# Designing an antibody Fv against a DUF493 protein

The target is a DUF493 domain-containing protein from Geovibrionaceae.

Target sequence: MSETMKELMEFPVIYTFKAMGTNDRKFVNDIKRVFDSKTIDSLIEKPSSKGTYISVSVTTEVADYEELQQIYMSIKNVAGLKYHL

Starting Fv, each chain numbered sequentially: VH: QVQLVESGGGVVQPGRSLRLSCAASGFSFSIILMHWVRQAPGKGLEWVAVIQTFTGDTSYIESVKGRFTISRDNSKNTLYLQMNSLRVEDTAVYYCALQRIGPDESHFNWGQGTLVTVSS VL: DVVMTQSPLSLAVTLGQPASISCRSTQSVEEFDGFNSFNWFQQRPGQSPRRLIYKASNRVSGVPDRFSGSESGTDFTLKISRVEAEDVGLYYCMQSVMGRLTFGQGTKVEIK

Predicted structure:
Amino acid sequence: MSETMKELMEFPVIYTFKAMGTNDRKFVNDIKRVFDSKTIDSLIEKPSSKGTYISVSVTTEVADYEELQQIYMSIKNVAGLKYHL
Amino acid sequence: QVQLVESGGGVVQPGRSLRLSCAASGFSFSIILMHWVRQAPGKGLEWVAVIQTFTGDTSYIESVKGRFTISRDNSKNTLYLQMNSLRVEDTAVYYCALQRIGPDESHFNWGQGTLVTVSS
Amino acid sequence: DVVMTQSPLSLAVTLGQPASISCRSTQSVEEFDGFNSFNWFQQRPGQSPRRLIYKASNRVSGVPDRFSGSESGTDFTLKISRVEAEDVGLYYCMQSVMGRLTFGQGTKVEIK
């Protein structure tokens, strides 16, 4: 994440993290576990049209830039992650 | 309304560098993919590179890896393409394109393009 | 390595008659929440491209209803029910896969 992003964002912010990976319960559960300490406003699971992949979209309040980066790094390290938005 | 304005094109000799800019406006801050797509004279569209503006994750077409770098300055809402070691085959109109992903309809917007001519 | 093959590459149509453009992908397009999608673009002479169809069959807001898209397996079709003079230009299919874009070769539509 660039330093410019840190300077532009006003916190706290309601943010939606969107992660795509292998369509299995371990991937989905591991994404959910990233947010265990958070109050979740919305969690949406959407399998792809043929079921090969699943997106997990998590909406939560992010208190500051450091928390945003910690969540991003945690998602990035989840086994089975294919793409992160 | 989304506006994309490219600049920085010009005529250069092979082996030289150019930096393209794309000024973006007319949208709220969100999850966005920004692309460079080029079109050689009389040819079709060829995707060049993408950056996810939040994560900074990038991807490139193979022919430009190691030579081109896509980047973004979020404070200016500006996309860049640094083009090094230019070749004659890089001659094209370079388009900036913005893809915003939504639940019902994704948005896909194009700039007017900027011409890069690489000739000896 | 997705390859998209358009047919025909050039199409001359009488005004008011239908036109059909095919695009075949070497891989099936698995539609997925903005990560993967199939699209049709129009590029009028001297202009930048604009999107006509997303998710294989959905018209973009403001696109005339004479344009329609369909899919069968790895084969995709763009139809213009009645070609108008403003429809002259290049048409491209495009597959978006995890942020990467692949275009077909383009189809030139012109009035005969």

All structures and effects on binding described here are computed predictions, not measurements.

## CDR-L1 and the target's lysines

The first variant is heavy Phe29→Ile/heavy Gln52→Glu/light Asp33→Pro. Phe29 rests on target Met5, Gln52 grazes target Leu85, and Asp33 forms salt bridges with target Lys18 and Lys46. The prediction is that binding falls sharply, so the starting Fv remains the working design. No reliable complex emerges. Proline cannot replace the salt bridges and restricts the backbone, although any of the three substitutions could be responsible.

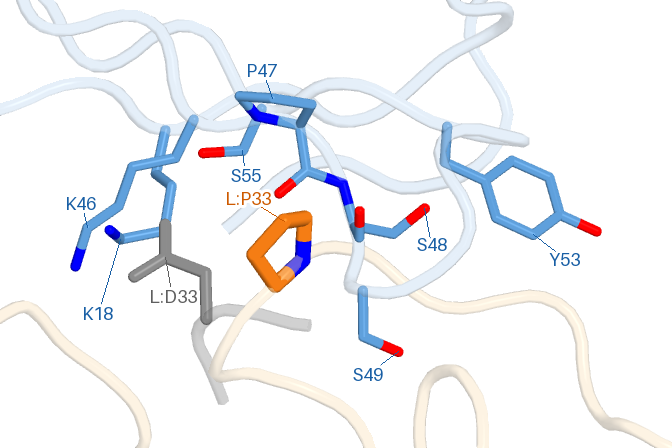
Light Asp33→Pro is overlaid on the earlier pose near target Lys18, Lys46 and Ser55, with the old side chain gray, the new one orange and the target blue. Only one of the repeated predictions is pictured each time, with dashes for its possible hydrogen bonds; the discussion ignores those that don't recur across predictions.

In light Glu31→His/Phe35→Arg, the original Glu31 hydrogen-bonds through its backbone to target Ser49, while Phe35 covers target Lys18, Met20, Tyr83 and Leu85. The pair makes for a worse predicted binder and is dropped. Again the pose is uncertain. Arginine plausibly suits this largely nonpolar patch poorly, especially with a lysine beside it.

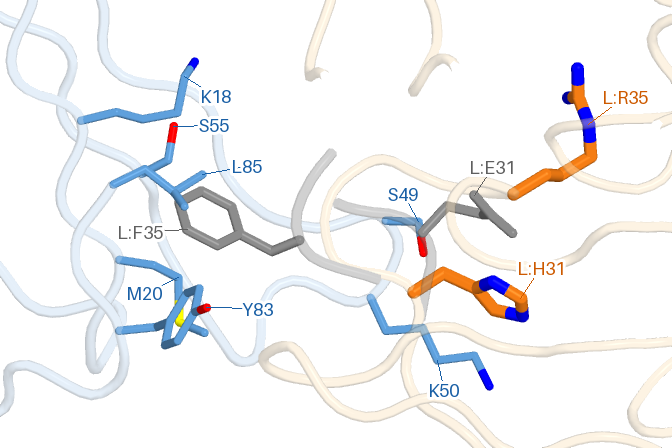
Light Phe35→Arg/Glu31→His is overlaid on the earlier pose near target Lys18, Met20 and Ser49.

## The heavy-chain loops and the target's helices

Heavy Thr55→Ser/light Glu30→Asp shortens two side chains. Thr55 lies against target Tyr72, and Glu30 hydrogen-bonds to the target loop from Ser48 to Thr52. Engineered into the working design, the pair is predicted to tighten binding, and both are kept. Asp30 bonds to target Ser48, Ser49 and the Lys50 backbone, while Ser55 makes only glancing contacts. Nearby, heavy Asp57 gains a salt bridge to target Lys76, so the benefit may come from letting neighbors settle closer.

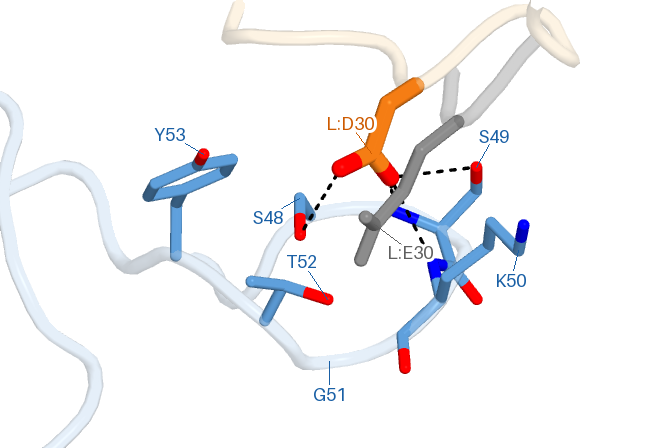
Light Glu30→Asp is shown beside target Ser48, Ser49, Lys50 and Thr52.

Heavy Phe29→Met/heavy Asp57→Tyr/light Val29→Pro alters three loops. Phe29 touches target Met5 and Met9, Asp57 engages target Lys76 and His84, and Val29 skims target Ser49. Introducing these substitutions lowers predicted affinity, and none is retained. Heavy Met29 meets target Leu8, Tyr57 meets target Tyr83, and light Pro29 stays peripheral. Giving up the aspartate's salt bridge and hydrogen bond is a likely cost.

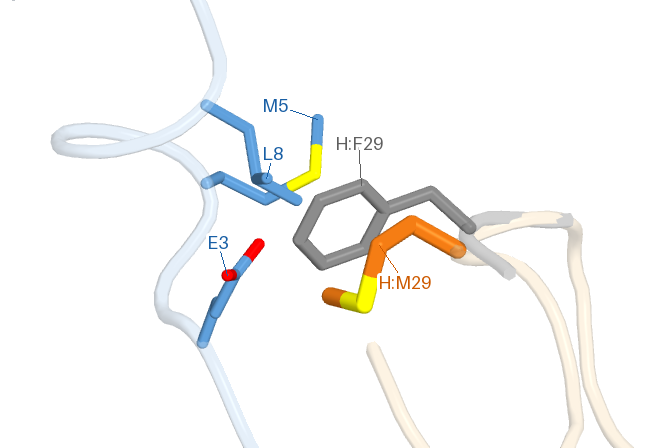
Heavy Phe29→Met is shown near target Met5 and Leu8, with the earlier binder overlaid on the new pose.

Heavy Phe29→Ser/Gln52→His removes the ring touching target Met5 and Met9 and replaces a glutamine hydrogen-bonded to target Tyr83 and the His84 backbone. Here the computed call is that binding goes up, and the variant becomes the working design. The pose shifts: His52 lies against target Tyr72 and Leu85, heavy Phe54 reaches target Tyr65, and Ser29 makes little contact. A smaller residue at 29 may permit a closer CDR-H2 fit, but the two effects cannot be separated.

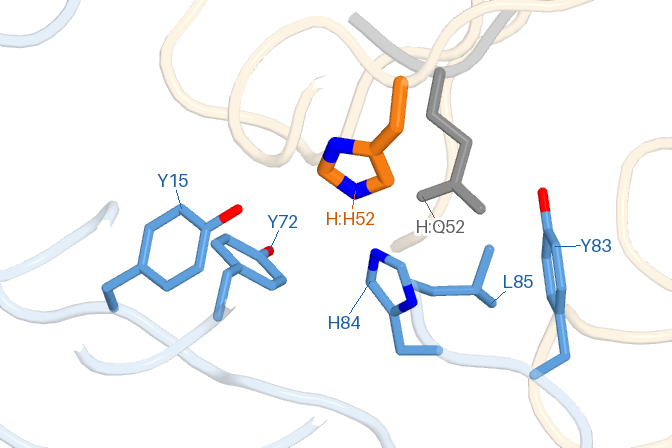
Heavy Gln52→His is shown among target Tyr72, Tyr83, His84 and Leu85.

Heavy Phe54→Tyr/Ser55→Tyr acts on this same loop. Phe54 sits among target Met9, Tyr15, Tyr65, Leu68 and Tyr72, while Ser55 hydrogen-bonds to target Lys76 and His84. The result is a far worse predicted binder, which is set aside. In a shifted pose, Tyr54 retains only Met9, and Tyr55 contacts Tyr15, Tyr72 and Leu85. The added hydroxyl may suit the hydrophobic pocket poorly, or the second ring may crowd the first out.

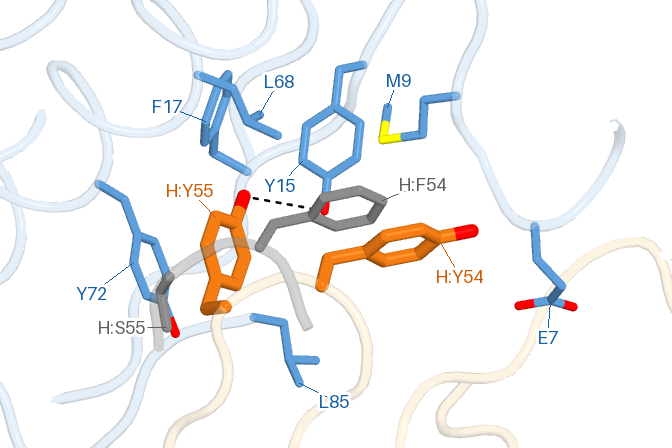
Heavy Phe54→Tyr/Ser55→Tyr is shown near target Met9, Tyr15, Leu68 and Tyr72.

Heavy Phe27→Asn/Ser29→Lys/Phe54→Leu replaces the ring in that pocket, another ring resting on target Leu8, and a serine at the rim. Built into the working design, it loosens predicted binding and is discarded. The pose moves, Asn27 has no lasting contact, and Lys29 merely brushes Leu8. Leu54 keeps target Tyr65, Leu68 and Tyr72 but loses Met9 and Tyr15, suggesting that leucine is too small to span the pocket.

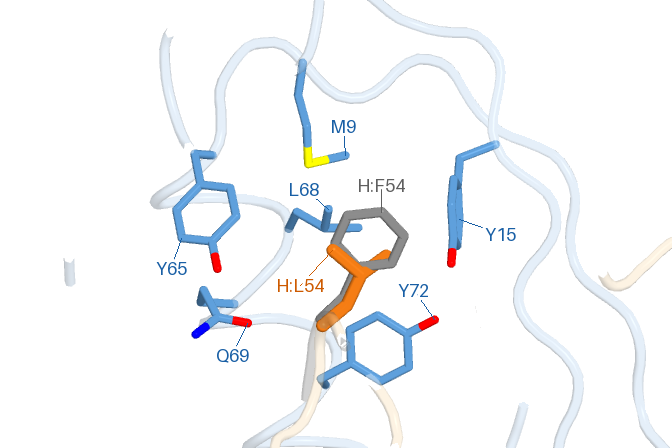
Heavy Phe54→Leu is shown among target Met9, Tyr15, Tyr65, Leu68 and Tyr72.

## The target's strands and their flanks

Heavy Ser28→Thr/light Asp30→Glu/light Gly34→Glu changes three lightly engaged residues. Ser28 has no stable contact, Asp30 now bonds only to target Ser49, and Gly34 grazes target Leu85. Introducing the set raises predicted affinity, and all three are carried forward. Glu34 forms a salt bridge with target Lys18, the restored Glu30 bonds extensively to the target's Ser48–Thr52 loop, and Thr28 brushes target Leu8. Both glutamates plausibly help by reaching polar partners. Because aspartate at 30 belonged to an earlier gain, the preferred length there may depend on context.

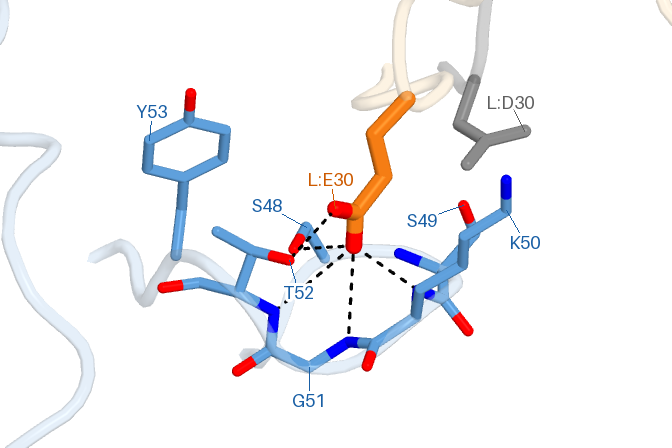
Light Asp30→Glu is shown beside target Ser48, Lys50 and Thr52, with the earlier binder overlaid on the new pose.

In heavy Thr53→Asp/light Phe32→Leu, the original threonine has no persistent partner, whereas Phe32 spreads across target Met20, Lys46 to Ser48, and Tyr53 to Ser55. The prediction is that binding goes down, so the working design stands. Leu32 loses target Pro47, Tyr53 and Ile54, and Asp53 only skims target Met5. A flat ring probably covers this surface better, though the new charge beside a methionine could also matter.

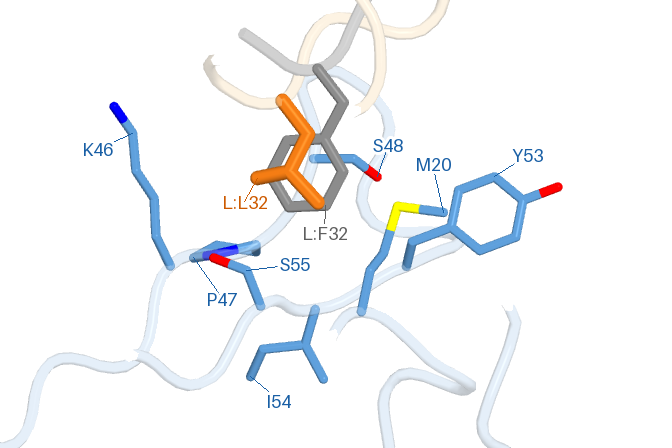
Light Phe32→Leu is shown against target Met20, Pro47, Tyr53 and Ile54.

Heavy Thr28→Leu/Ser55→Phe/Asp57→Tyr enlarges three side chains. Thr28 brushes target Leu8, Ser55 touches target Tyr72 and bonds to His84, and Asp57 lies against target Lys76 and His84. This makes for a much worse predicted binder and is abandoned. The complex is too uncertain to assign contacts. Together with the earlier tyrosines at 55 and 57, it suggests that this stretch accommodates small polar residues better than rings.

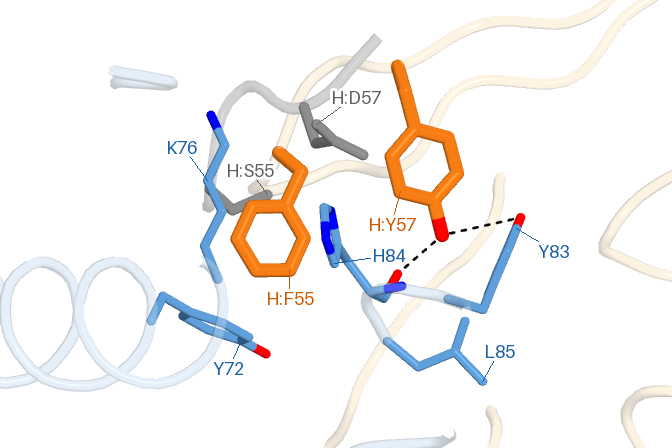
Heavy Ser55→Phe/Asp57→Tyr is shown near target Tyr72, Lys76 and His84.

Heavy Ser30→Gly/Ile31→Thr/His107→Thr concerns three residues that currently lack stable target contacts. Placed in the working design, the substitutions tighten predicted binding and are adopted. Thr31 hydrogen-bonds to target Tyr15 and touches Leu85, Gly30 sits lightly against target Met9 and Tyr15, and Thr107 remains unengaged. Threonine offers both a hydroxyl and a methyl group to this mixed surface, a plausible but unisolated source of the gain.

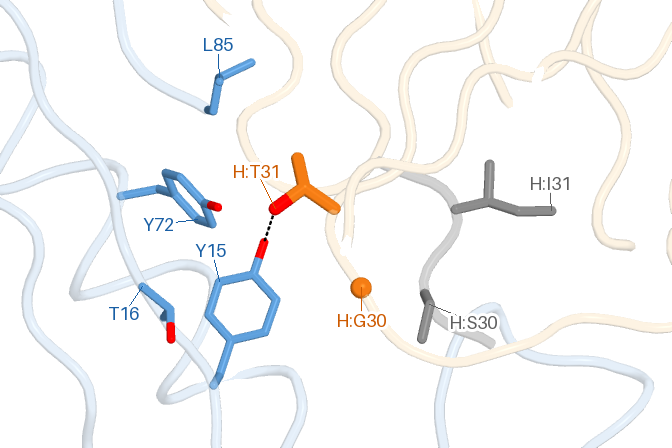
Heavy Ile31→Thr/Ser30→Gly is shown near target Tyr15 and Leu85, with the earlier binder overlaid on the new pose.

Light Phe35→Thr/Gly99→Asp replaces a ring contacting target Lys18, Met20, Ser55, Tyr83 and Leu85, and a glycine that grazes Tyr83. Introducing the pair lowers predicted affinity, and it is not kept. Asp99 gains a backbone hydrogen bond to Tyr83, but Thr35 retains only Met20 and Tyr83. As with the arginine variant, the likely lesson is that this patch favors a broad nonpolar side chain.

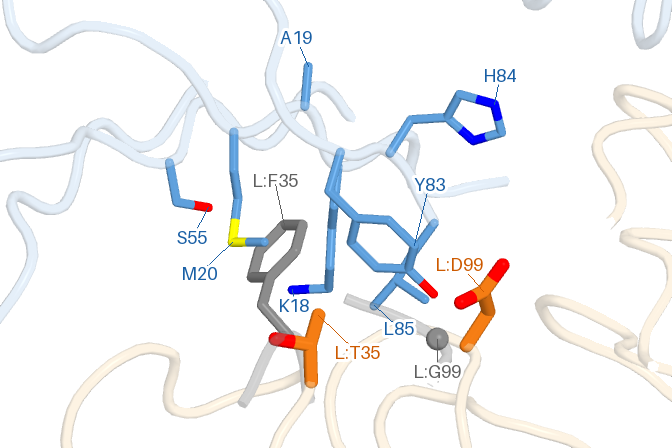
Light Phe35→Thr/Gly99→Asp is shown near target Lys18, Met20, Tyr83 and Leu85.

## CDR-L1 along the edge of the sheet

Light Glu30→Tyr/Phe32→Tyr/Asp33→Tyr acts on a loop whose contacts have changed in the current model. Glu30 only skims target Ser49, Phe32 touches target Met20 and Tyr53, and Asp33 has no regular partner. The computed call is that binding stays about level, leaving the working design in place. Tyr32 preserves the ring's contacts and adds target Lys82, while the other tyrosines contribute little. Positions that have drifted from the target appear tolerant.

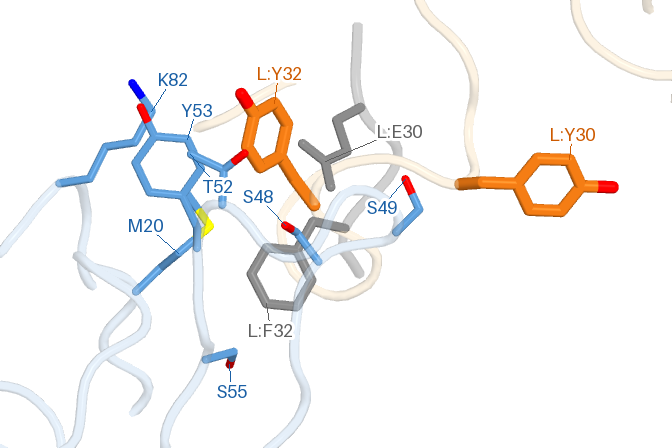
Light Phe32→Tyr/Glu30→Tyr is shown near target Met20, Ser49, Tyr53 and Lys82.

In heavy Thr53→Val/heavy Ser106→Asp/light Asp33→Glu, only the threonine starts with a stable contact, a backbone hydrogen bond to target Tyr65. The combination makes for a better predicted binder and becomes the working design. Glu33 bonds to target Ser49, Val53 lightly touches target Met5 and Tyr65, and Asp106 stays unengaged. Glutamate's extra reach may help, but these modest contacts do not clearly explain the gain.

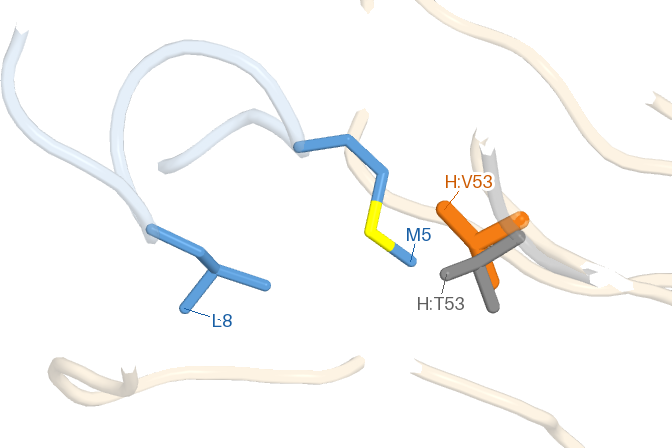
Heavy Thr53→Val is shown near target Met5 and Leu8.

Light Phe32→Ile/Glu34→Pro replaces the ring against target Met20, Tyr53 and Lys82 and the glutamate bonded to target Lys18 and Ser55. Engineered into the working design, it is expected to loosen binding and is dropped. Ile32 still touches Met20 and Tyr53 and adds Ser48, Ile54 and Ser55, while Pro34 rests against Lys18 and Leu85. Lost contact area therefore seems a less likely cause than the missing salt bridge or a stiffened loop.

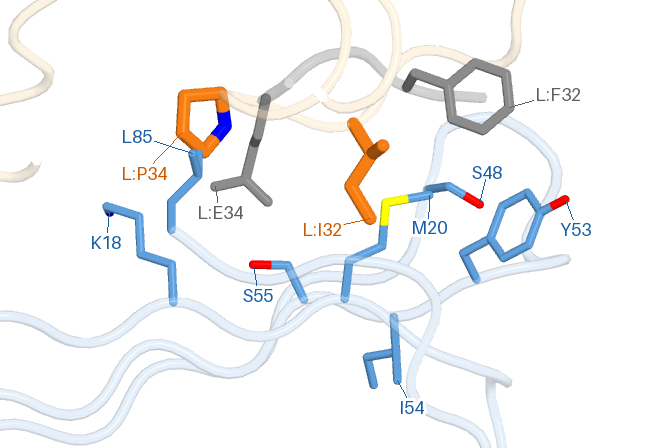
Light Phe32→Ile/Glu34→Pro is shown near target Lys18, Met20, Tyr53 and Ser55.

## What the target favors

The best design is the one formed by adding heavy Thr53→Val/heavy Ser106→Asp/light Asp33→Glu. Its interface is confidently modeled, and it is predicted to bind far better than the starting Fv.

Final sequence: VH: QVQLVESGGGVVQPGRSLRLSCAASGFTSGTILMHWVRQAPGKGLEWVAVIHVFSGDTSYIESVKGRFTISRDNSKNTLYLQMNSLRVEDTAVYYCALQRIGPDEDTFNWGQGTLVTVSS VL: DVVMTQSPLSLAVTLGQPASISCRSTQSVEEFEEFNSFNWFQQRPGQSPRRLIYKASNRVSGVPDRFSGSESGTDFTLKISRVEAEDVGLYYCMQSVMGRLTFGQGTKVEIK

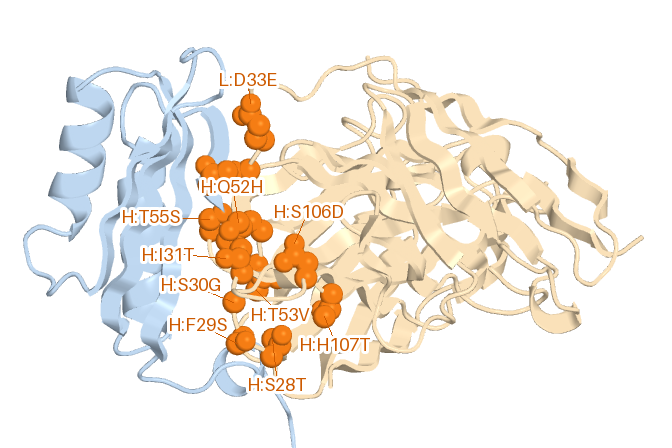
The final complex shows the target in pale blue and the binder in pale orange, with side chains that differ from the start as orange spheres.

Since substitutions always came in groups, preferences at single positions remain inferences. The predictions favor three aromatic anchors: heavy Phe54 in the target pocket of Met9, Tyr15, Tyr65, Leu68 and Tyr72; light Phe35 over target Lys18, Met20, Tyr83 and Leu85; and phenylalanine or tyrosine at light 32, against target Met20 and Tyr53.

Around these anchors they favor compact polar residues: heavy Ser29 at the rim, Thr31 bonding to target Tyr15, His52 against target Tyr72 and Leu85, and Ser55 and Asp57 engaging target Lys76 and His84. An acidic CDR-L1 complements the target's lysines, with light Glu34 pairing with Lys18, Glu30 pairing with Lys50, and Glu31 bonding to the Ser48–Thr52 loop, although positions 30 and 33 can accept tyrosine.

The predictions argue against shrinking the anchors, placing rings at heavy 55 or 57, adding positive charge near target Lys18, and putting proline into CDR-L1.